# Shaping a nanobody against a DksA/TraR zinc finger

An aspartate stands out from a run of acidic residues, right beside a zinc-finger cysteine. It marks the binding site on our target, a DksA/TraR C4-type zinc finger domain-containing protein from Burkholderiales.

Target sequence: MSATLHPDPGLLATGVVHVDELKARLLARARELMAQDAVLRERLASQQSVTTNTFVAGTEGACATEADDEVIALLRHEQDELRAVQDALTRLAEGTYGACLECDEPIGAMRLSVLPEAALCVGCQGMAEHRAGHQASR

Starting nanobody: QVQLVESGGGLVQAGGSLRLSCAASGSDISDYGIGWYRQAPGKQRDFLAVIFTSGFTNYADSVKGRFTISRDNAKNTAYLQMNSLKVEDTAVYYCAARERGSPSPDYWGQGTQVTVSS

Backbone model:
């Protein structure tokens, strides 16, 4: 397997990207996220069991609800990241890795080195973040 | 939905050339990233080449320099020019179309057989 300066045989011309290393990083990250998901689901189940079994008036009930919300938010964020990692692995297998999903131009090698699961080039990522900020403020 | 039909396969001697065609219908080929893949018996399907909607191309290392992907939007057809063919290139060849936003192909042709004899 050729793994030096050239990317995956199916990648766009991304000069310094070491595809075998990026794939290994993505696989390791997927395993880590799945393990963290299991931990958070166990924590949420334990917290919900305490809330169900004990009537907690006032402040303690509010704190228990806030703890559940924090765990749920963490679960949501980790599920989103896991999906992005799995989608990147699919793109590697299908030869589409390294292309921006929005504009089909190459994603830069430096960006992929930092964020192997990146789906958008810097420009399209900026546009997407701008649109998300606009929608959130409305 | 786009429908894809491959043609141009056949029997060729090692060192020879073939040109595969991928005729699209039902939608404009220019709206899709078009890829070529192959599958030999008992093996996983392998990526070979892609041409993105931007016109940018990429190739698997195993075929780089020997295969060339192109498209002709006016004819609604993509092509794979295969030169310096080797016995190891023997497989069923598929074209596939990917919608923007998809990490993988959404539509597949039925395939065309390429057999390279020594």
């Amino acid at each position: 397997m050729s793994a030096t300066l050239h990317p995956d045989p199916g990648l766009l011309a991304t000069g310094v990207v070491h595809v075998d290393e990026l794939k290994a990083r993505l696989l390791a990250r997927a395993r880590e996220l799945m393990a963290q998901d299991a931990v958070l689901r166990e924590r949420l189940a334990s917290q919900q069991s305490v809330t169900t079994n004990t009537f907690v008036a006032g402040t303690e009930g509010a704190c228990a609800t806030e703890a559940d919300d924090e765990v749920i938010a963490l679960l949501r964020h980790e599920q989103d990241e896991l999906r992005a990692v799995q989608d990147a692995l699919t793109r590697l297998a299908e030869g589409t890795y390294g292309a921006c999903l929005e504009c089909d131009e190459p994603i830069g090698a430096m960006r992929l080195s930092v964020l192997p699961e990146a789906a958008l080039c810097v420009g399209c990522q900026g546009m997407a973040e701008h649109r998300a900020g606009h929608q959130a403020s409305r | 939905q786009v429908q894809l039909v491959e043609s141009g396969g056949g029997l060729v001697q090692a060192g020879g050339s073939l040109r595969l065609s991928c005729a699209a219908s039902g939608s404009d080929i220019s709206d899709y990233g078009i890829g070529w893949y192959r599958q030999a018996p008992g093996k996983q399907r392998d990526f070979l080449a892609v041409i993105f909607t931007s016109g940018f191309t990429n190739y698997a290392d195993s075929v780089k320099g020997r295969f060339t992907i192109s498209r002709d939007n006016a004819k609604n057809t993509a092509y794979l020019q295969m030169n310096s063919l080797k016995v190891e290139d023997t497989a069923v060849y598929y074209c596939a179309a990917r919608e923007r936003g998809s990490p993988s192909p959404d539509y597949w042709g039925q395939g065309t057989q390429v057999t390279v004899s020594s």

Numbering is sequential along each chain, with no antibody scheme. All structures and effects here are computed, and none has been checked by experiment.

The aspartate is target D104, initially held by nanobody F52, T53 and S54 in CDR2 and R98 in CDR3. Nearby, target E94 ends a helix and meets both CDR3 and framework residues Y37 and F47. Each round substitutes residues in the baseline, the best nanobody so far.

## CDR2 and the zinc-finger loop

Round 1 makes F52L+F56W+T57I, and predicted affinity rises. The smaller L52 still packs on target D104 but releases target T96 and A99. W56 covers those two, leaving target P106, while I57 makes no lasting contact. The leucine may make room for the broad indole, though the pose shifts and no substitution is tested alone. All three enter the baseline.

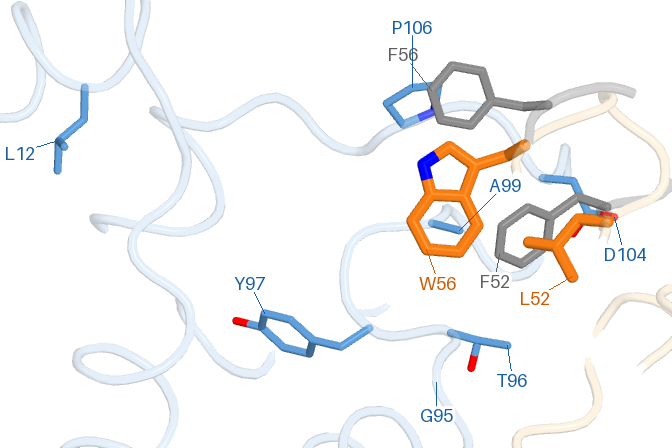
F52L and F56W near target T96, A99, D104 and P106, with old side chains gray, new ones orange and target residues blue. Each close-up shows one of several predicted models, with close polar atoms joined by dashes; the text counts only contacts that most of the models share.

With N58S+S104H in round 2, predicted binding is much weaker. Binder N58 hydrogen-bonds to the backbone of target G95, which the shorter serine apparently cannot reach. In CDR3, H104 only grazes target T90 and E94, whereas serine rested against E94. Either loss could matter, and the baseline stands.

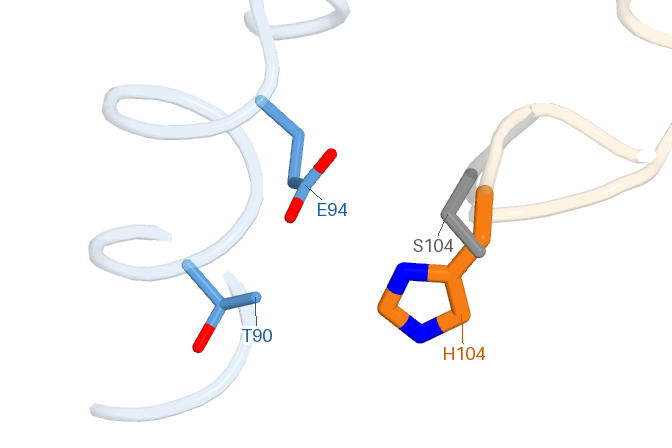
S104H beside target T90 and E94, with the old binder overlaid on the new pose.

Round 3, L52R+S54F+G101A, scores far below the baseline and is dropped. Before, binder L52 and S54 touched target D104, and binder G101 made a backbone hydrogen bond with target L101. The variant has no reliable pose, so its contacts cannot explain the result. Crowding around the aspartate is one possibility.

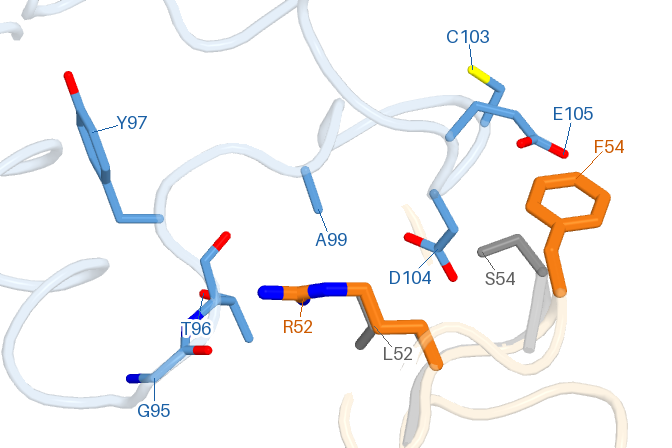
L52R and S54F laid onto the earlier pose, near target T96, A99, D104 and E105.

## CDR3 and the residues around the aspartate

S102R, in round 4, leaves predicted affinity about the same. Serine and arginine both merely brush target L101, so the added charge seems to find no partner. The baseline keeps serine.

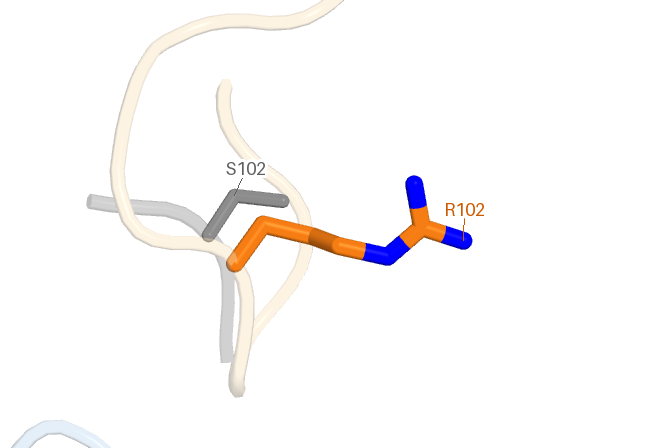
S102R with the old binder overlaid on the new pose and no target residue close enough to draw.

Round 5 tries R98K+R100W, and predicted affinity falls. K98 leans on target T96, as R98 does in this baseline. W100 turns a glancing contact into packing and a hydrogen bond with the backbone of target E102. At target E94, binder R45 gains a salt bridge but Y37 loses a hydrogen bond. Removing a positive charge near an acidic loop may outweigh the gains, and the pair is discarded.

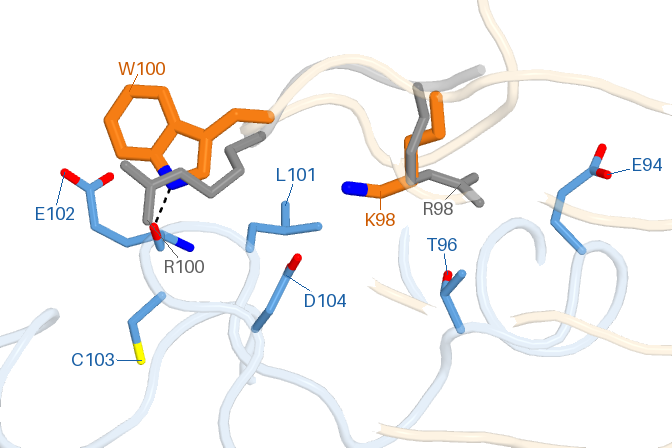
R98K and R100W near target E94, T96, E102 and D104.

For L52Q in round 6, predicted binding is weaker. Glutamine keeps the contact with target D104 and adds A99, but binder V50 and W56 come off target T96, and Y37 loses its bond to target E94. The longer, polar side chain probably disturbs the packing around it. Leucine stays.

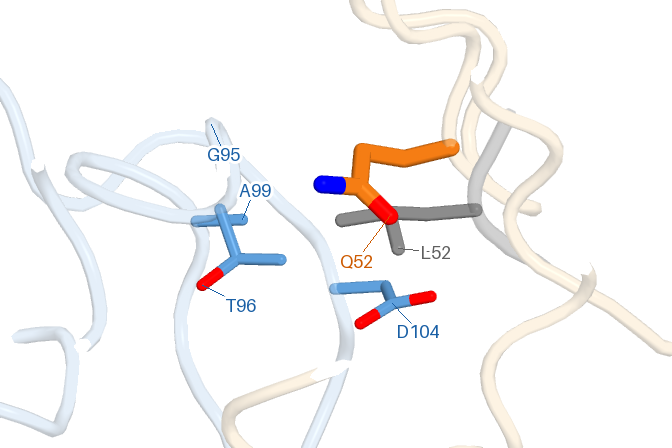
L52Q among target G95, T96, A99 and D104.

Round 7 brings S54K+P103L, which scores above the baseline. Serine bonded to the backbone of target D104. Lysine bonds to that of C103, still packs on D104 and forms a salt bridge with E105, a natural match for this acidic stretch. L103 settles against target D87 and R91, where proline had only light contact with the helix.

The pose also shifts, moving binder W56 from target T96 and A99 to G10, L11 and P106, and taking binder S104 off target E94. The substitutions share the credit, and both are carried forward.

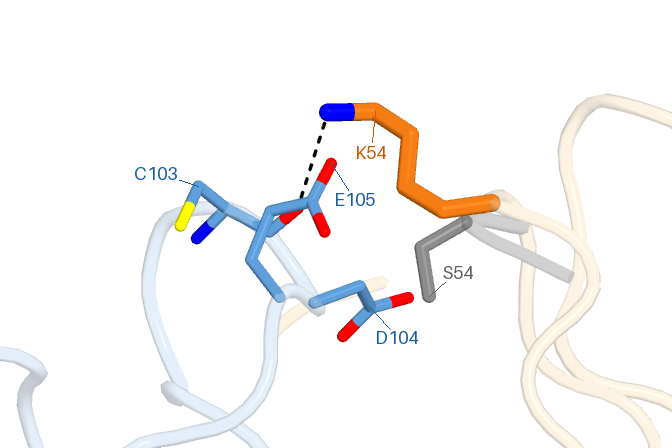
S54K by target C103, D104 and E105, with the old binder overlaid on the new pose.

## CDR3 along the helix

Predicted affinity rises with S104I in round 8. Serine now only skims target T90 and E94, while isoleucine packs on E94, and neighboring binder L103 gains contact with target T90. Even a glutamate offers a nonpolar stem, which the branched hydrocarbon plausibly covers. I104 joins the baseline.

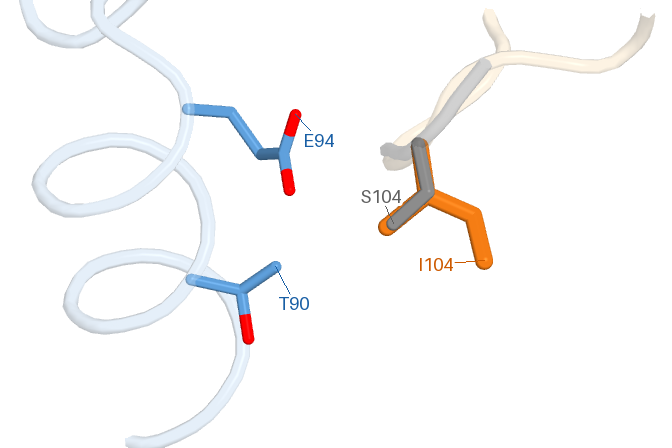
S104I next to target T90 and E94.

Round 9, S102I, scores level with the baseline and is not adopted. Isoleucine brushes target L101 just as serine does, while binder I104 slides from target E94 to T90. With both a charged and a hydrophobic replacement neutral, binder position 102 appears peripheral.

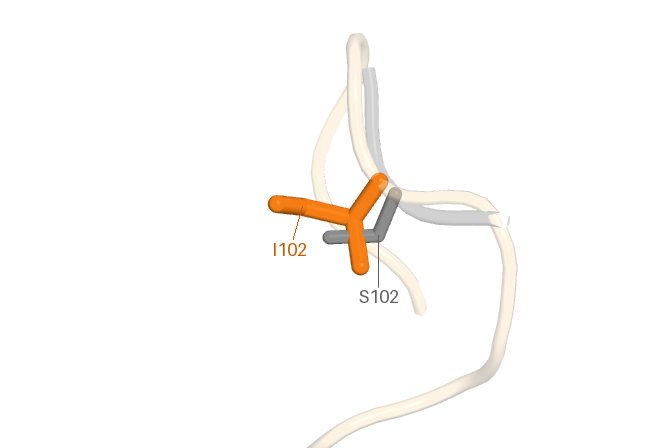
S102I, with no target residue near enough to be drawn.

## Both loops and the target's N-terminal segment

In round 10, G55E+N58G+I104V makes predicted binding much weaker. Binder G55 lay lightly against target G10, but E55 finds no stable partner. G58 loses the asparagine's hold on target G95, and V104 leaves target E94. In the shifted pose, binder K54 also loses its salt bridge and W56 releases target G10 and L11. With so much disturbed, no single cause emerges, and the baseline is retained.

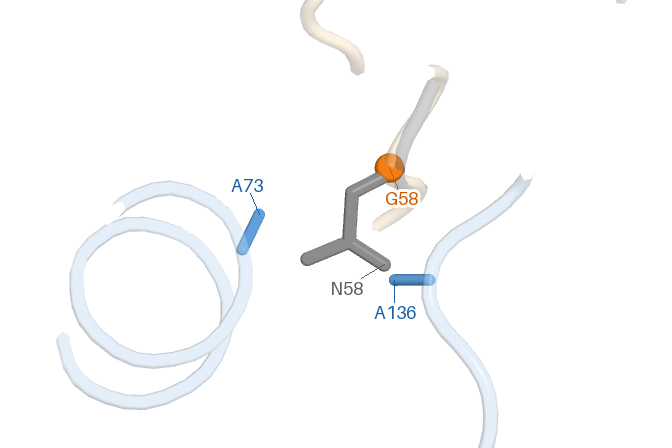
N58G with target A73 and A136, the old binder overlaid on the new pose.

Round 11 combines T53W+G101M+S102I, and predicted affinity falls sharply. W53 keeps a backbone hydrogen bond to target D104 but replaces threonine's side-chain bond with packing. M101 touches target L101, E102 and L120, yet loses glycine's backbone bond to L101. I102 makes no lasting contact, and the shifted binder lifts W56 off target G10, L11 and L12. Since S102I alone is neutral, bulk at 53 or 101 is the likelier cause. None is kept.

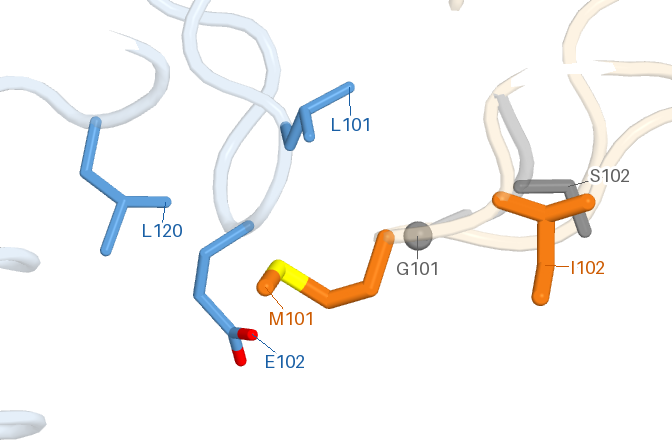
G101M and S102I near target L101, E102 and L120.

V50G+N58R, in round 12, scores well below the baseline and is set aside. Glycine removes valine's light contact with target E94, G95 and T96. R58 still bonds to the backbone of target G95 and also reaches Y97 and D8, but the pose moves and binder W56 and I57 both leave target L11. Keeping the G95 bond is evidently not enough, perhaps because arginine needs more room.

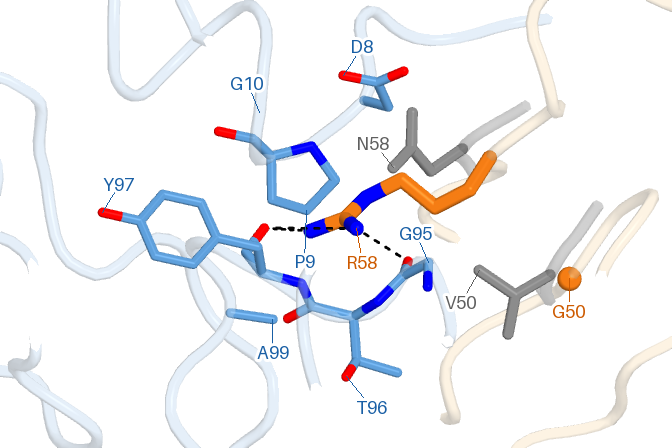
V50G and N58R near target D8, G95, T96 and Y97.

Round 13 tests K54H+I104S, and predicted binding is weaker. Histidine preserves the bond to the backbone of target C103 but, being mostly uncharged, only packs on E105 where lysine formed a salt bridge. S104 gives up the packing on target E94, undoing round 8. The pose shifts too, and the baseline keeps K54 and I104.

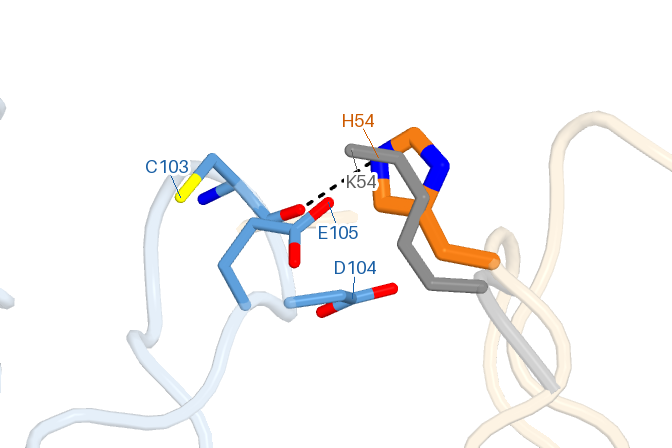
K54H beside target C103, D104 and E105.

Predicted affinity falls steeply in round 14, with K54F+I57S. Phenylalanine lies against target D104 and E105 but offers neither lysine's hydrogen bond nor its charge. Binder I57 has by now acquired backbone bonds to target G10 and L12 and packing on L11, all of which S57 loses. W56 also sheds contacts as the pose changes. The pair is rejected.

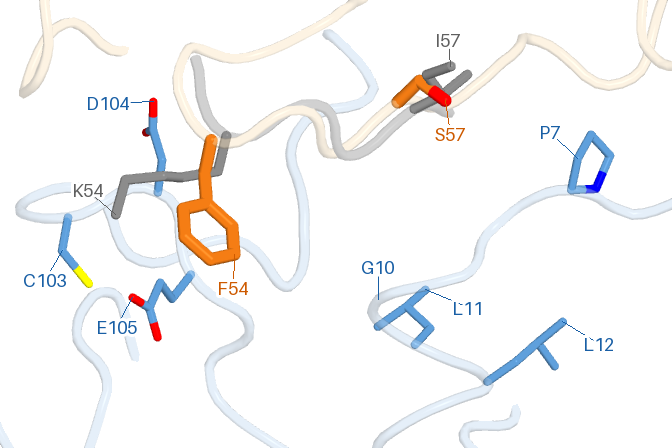
K54F and I57S with target G10, L11, L12, D104 and E105.

Round 15 makes I57T alone, and predicted affinity is essentially unchanged. Threonine has none of isoleucine's steady contacts with target G10, L11 and L12, so these seem to contribute little. That points, tentatively, to K54F as the larger problem in round 14. The baseline keeps I57.

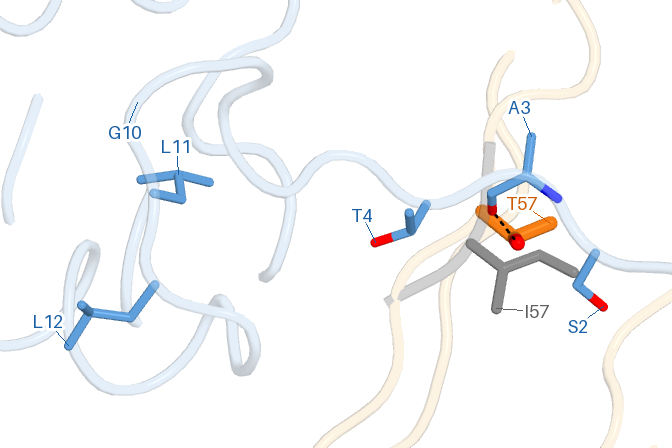
I57T near target G10, L11 and L12.

## Around the glutamate and the turn that follows it

I57V+R98I+I104N scores below the baseline in round 16 and is not retained. V57 loses the same contacts as T57. Binder R98 now forms a salt bridge with target E94, whereas I98 just grazes target T96. The polar N104 no longer packs on target E94 either. Given round 15, the two losses at the glutamate are the more probable explanation.

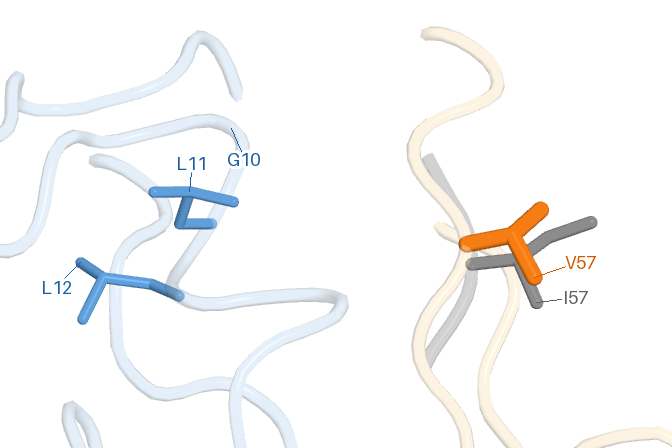
I57V alongside target G10, L11 and L12.

Round 17 applies N58S+P105R, and predicted binding is far weaker. Serine again loses the hydrogen bond to target G95. R105, like proline, makes only slight contact with target E94. The pose shifts, separating binder W56 from target L12 and E105. Each replacement of N58 has accompanied a large drop, though always with other substitutions. The baseline is unchanged.

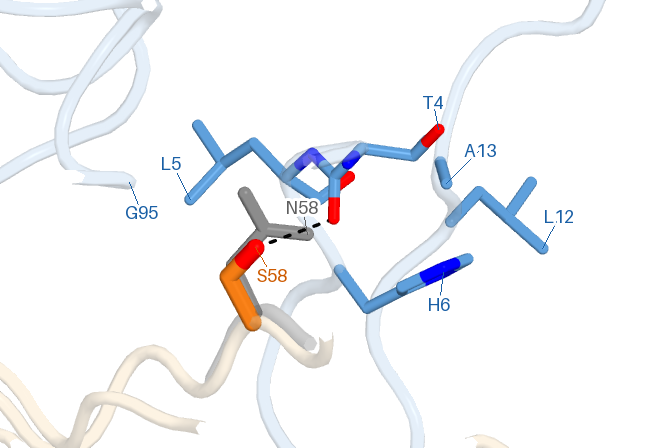
N58S near target H6, L12 and G95.

With R98Y+P105R in round 18, predicted affinity falls. Y98 packs on target T96 and surrenders the salt bridge to target E94. R105 takes over that bridge and adds packing and a bond to the glutamate's backbone, far more than proline offered. However, binder I104 loses its packing on target E94, as does N58 on target G95. Supplying the charge from a new position seemingly fails to compensate, so the baseline stays.

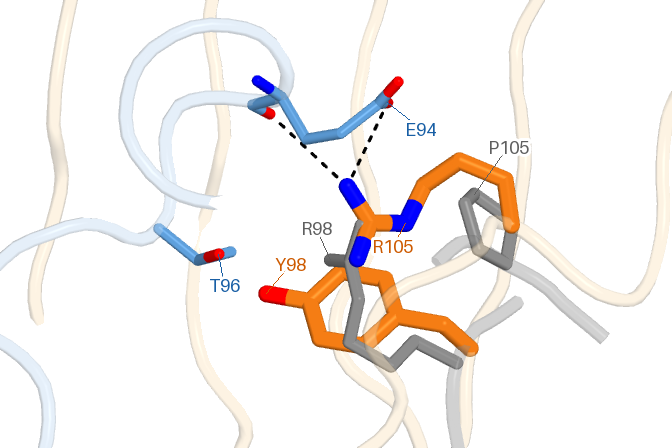
R98Y and P105R beside target E94 and T96.

## What this target wants from a binder

The best design is the one from round 8, carrying F52L+S54K+F56W+T57I+P103L+S104I. It scores far above the starting nanobody, and its interface is predicted with confidence.

Final nanobody: QVQLVESGGGLVQAGGSLRLSCAASGSDISDYGIGWYRQAPGKQRDFLAVILTKGWINYADSVKGRFTISRDNAKNTAYLQMNSLKVEDTAVYYCAARERGSLIPDYWGQGTQVTVSS

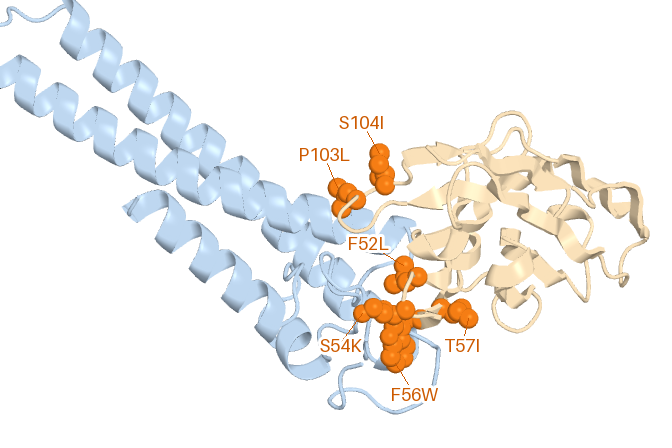
The final complex, with the target pale blue, the binder pale orange and side chains that differ from the start as orange spheres.

At the zinc-finger loop, the predictions favor a compact hydrophobic L52 and a small hydrogen-bonding T53 against target D104, with a positive K54 reaching target E105. Binder W56 spans target P106 and the N-terminal G10, L11 and L12. Binder N58 and G101 hold the target backbone at G95 and L101.

Along the helix, they favor aliphatic side chains at binder 103 and 104, covering target D87, T90, R91 and E94. That glutamate also takes a salt bridge from binder R98, a hydrogen bond from Y37 and packing from F47. Binder position 102 tolerates varied chemistry, and 57 accepts threonine as well as isoleucine.

The predictions disfavor glutamine at binder 52 and serine at 104. Less certainly, since these changes come in combinations, they argue against bulk at 53 or 101, an uncharged ring at 54, and replacing N58 or R98. Extra contacts seem to help only when the existing ones around target D104, E94 and G95 survive.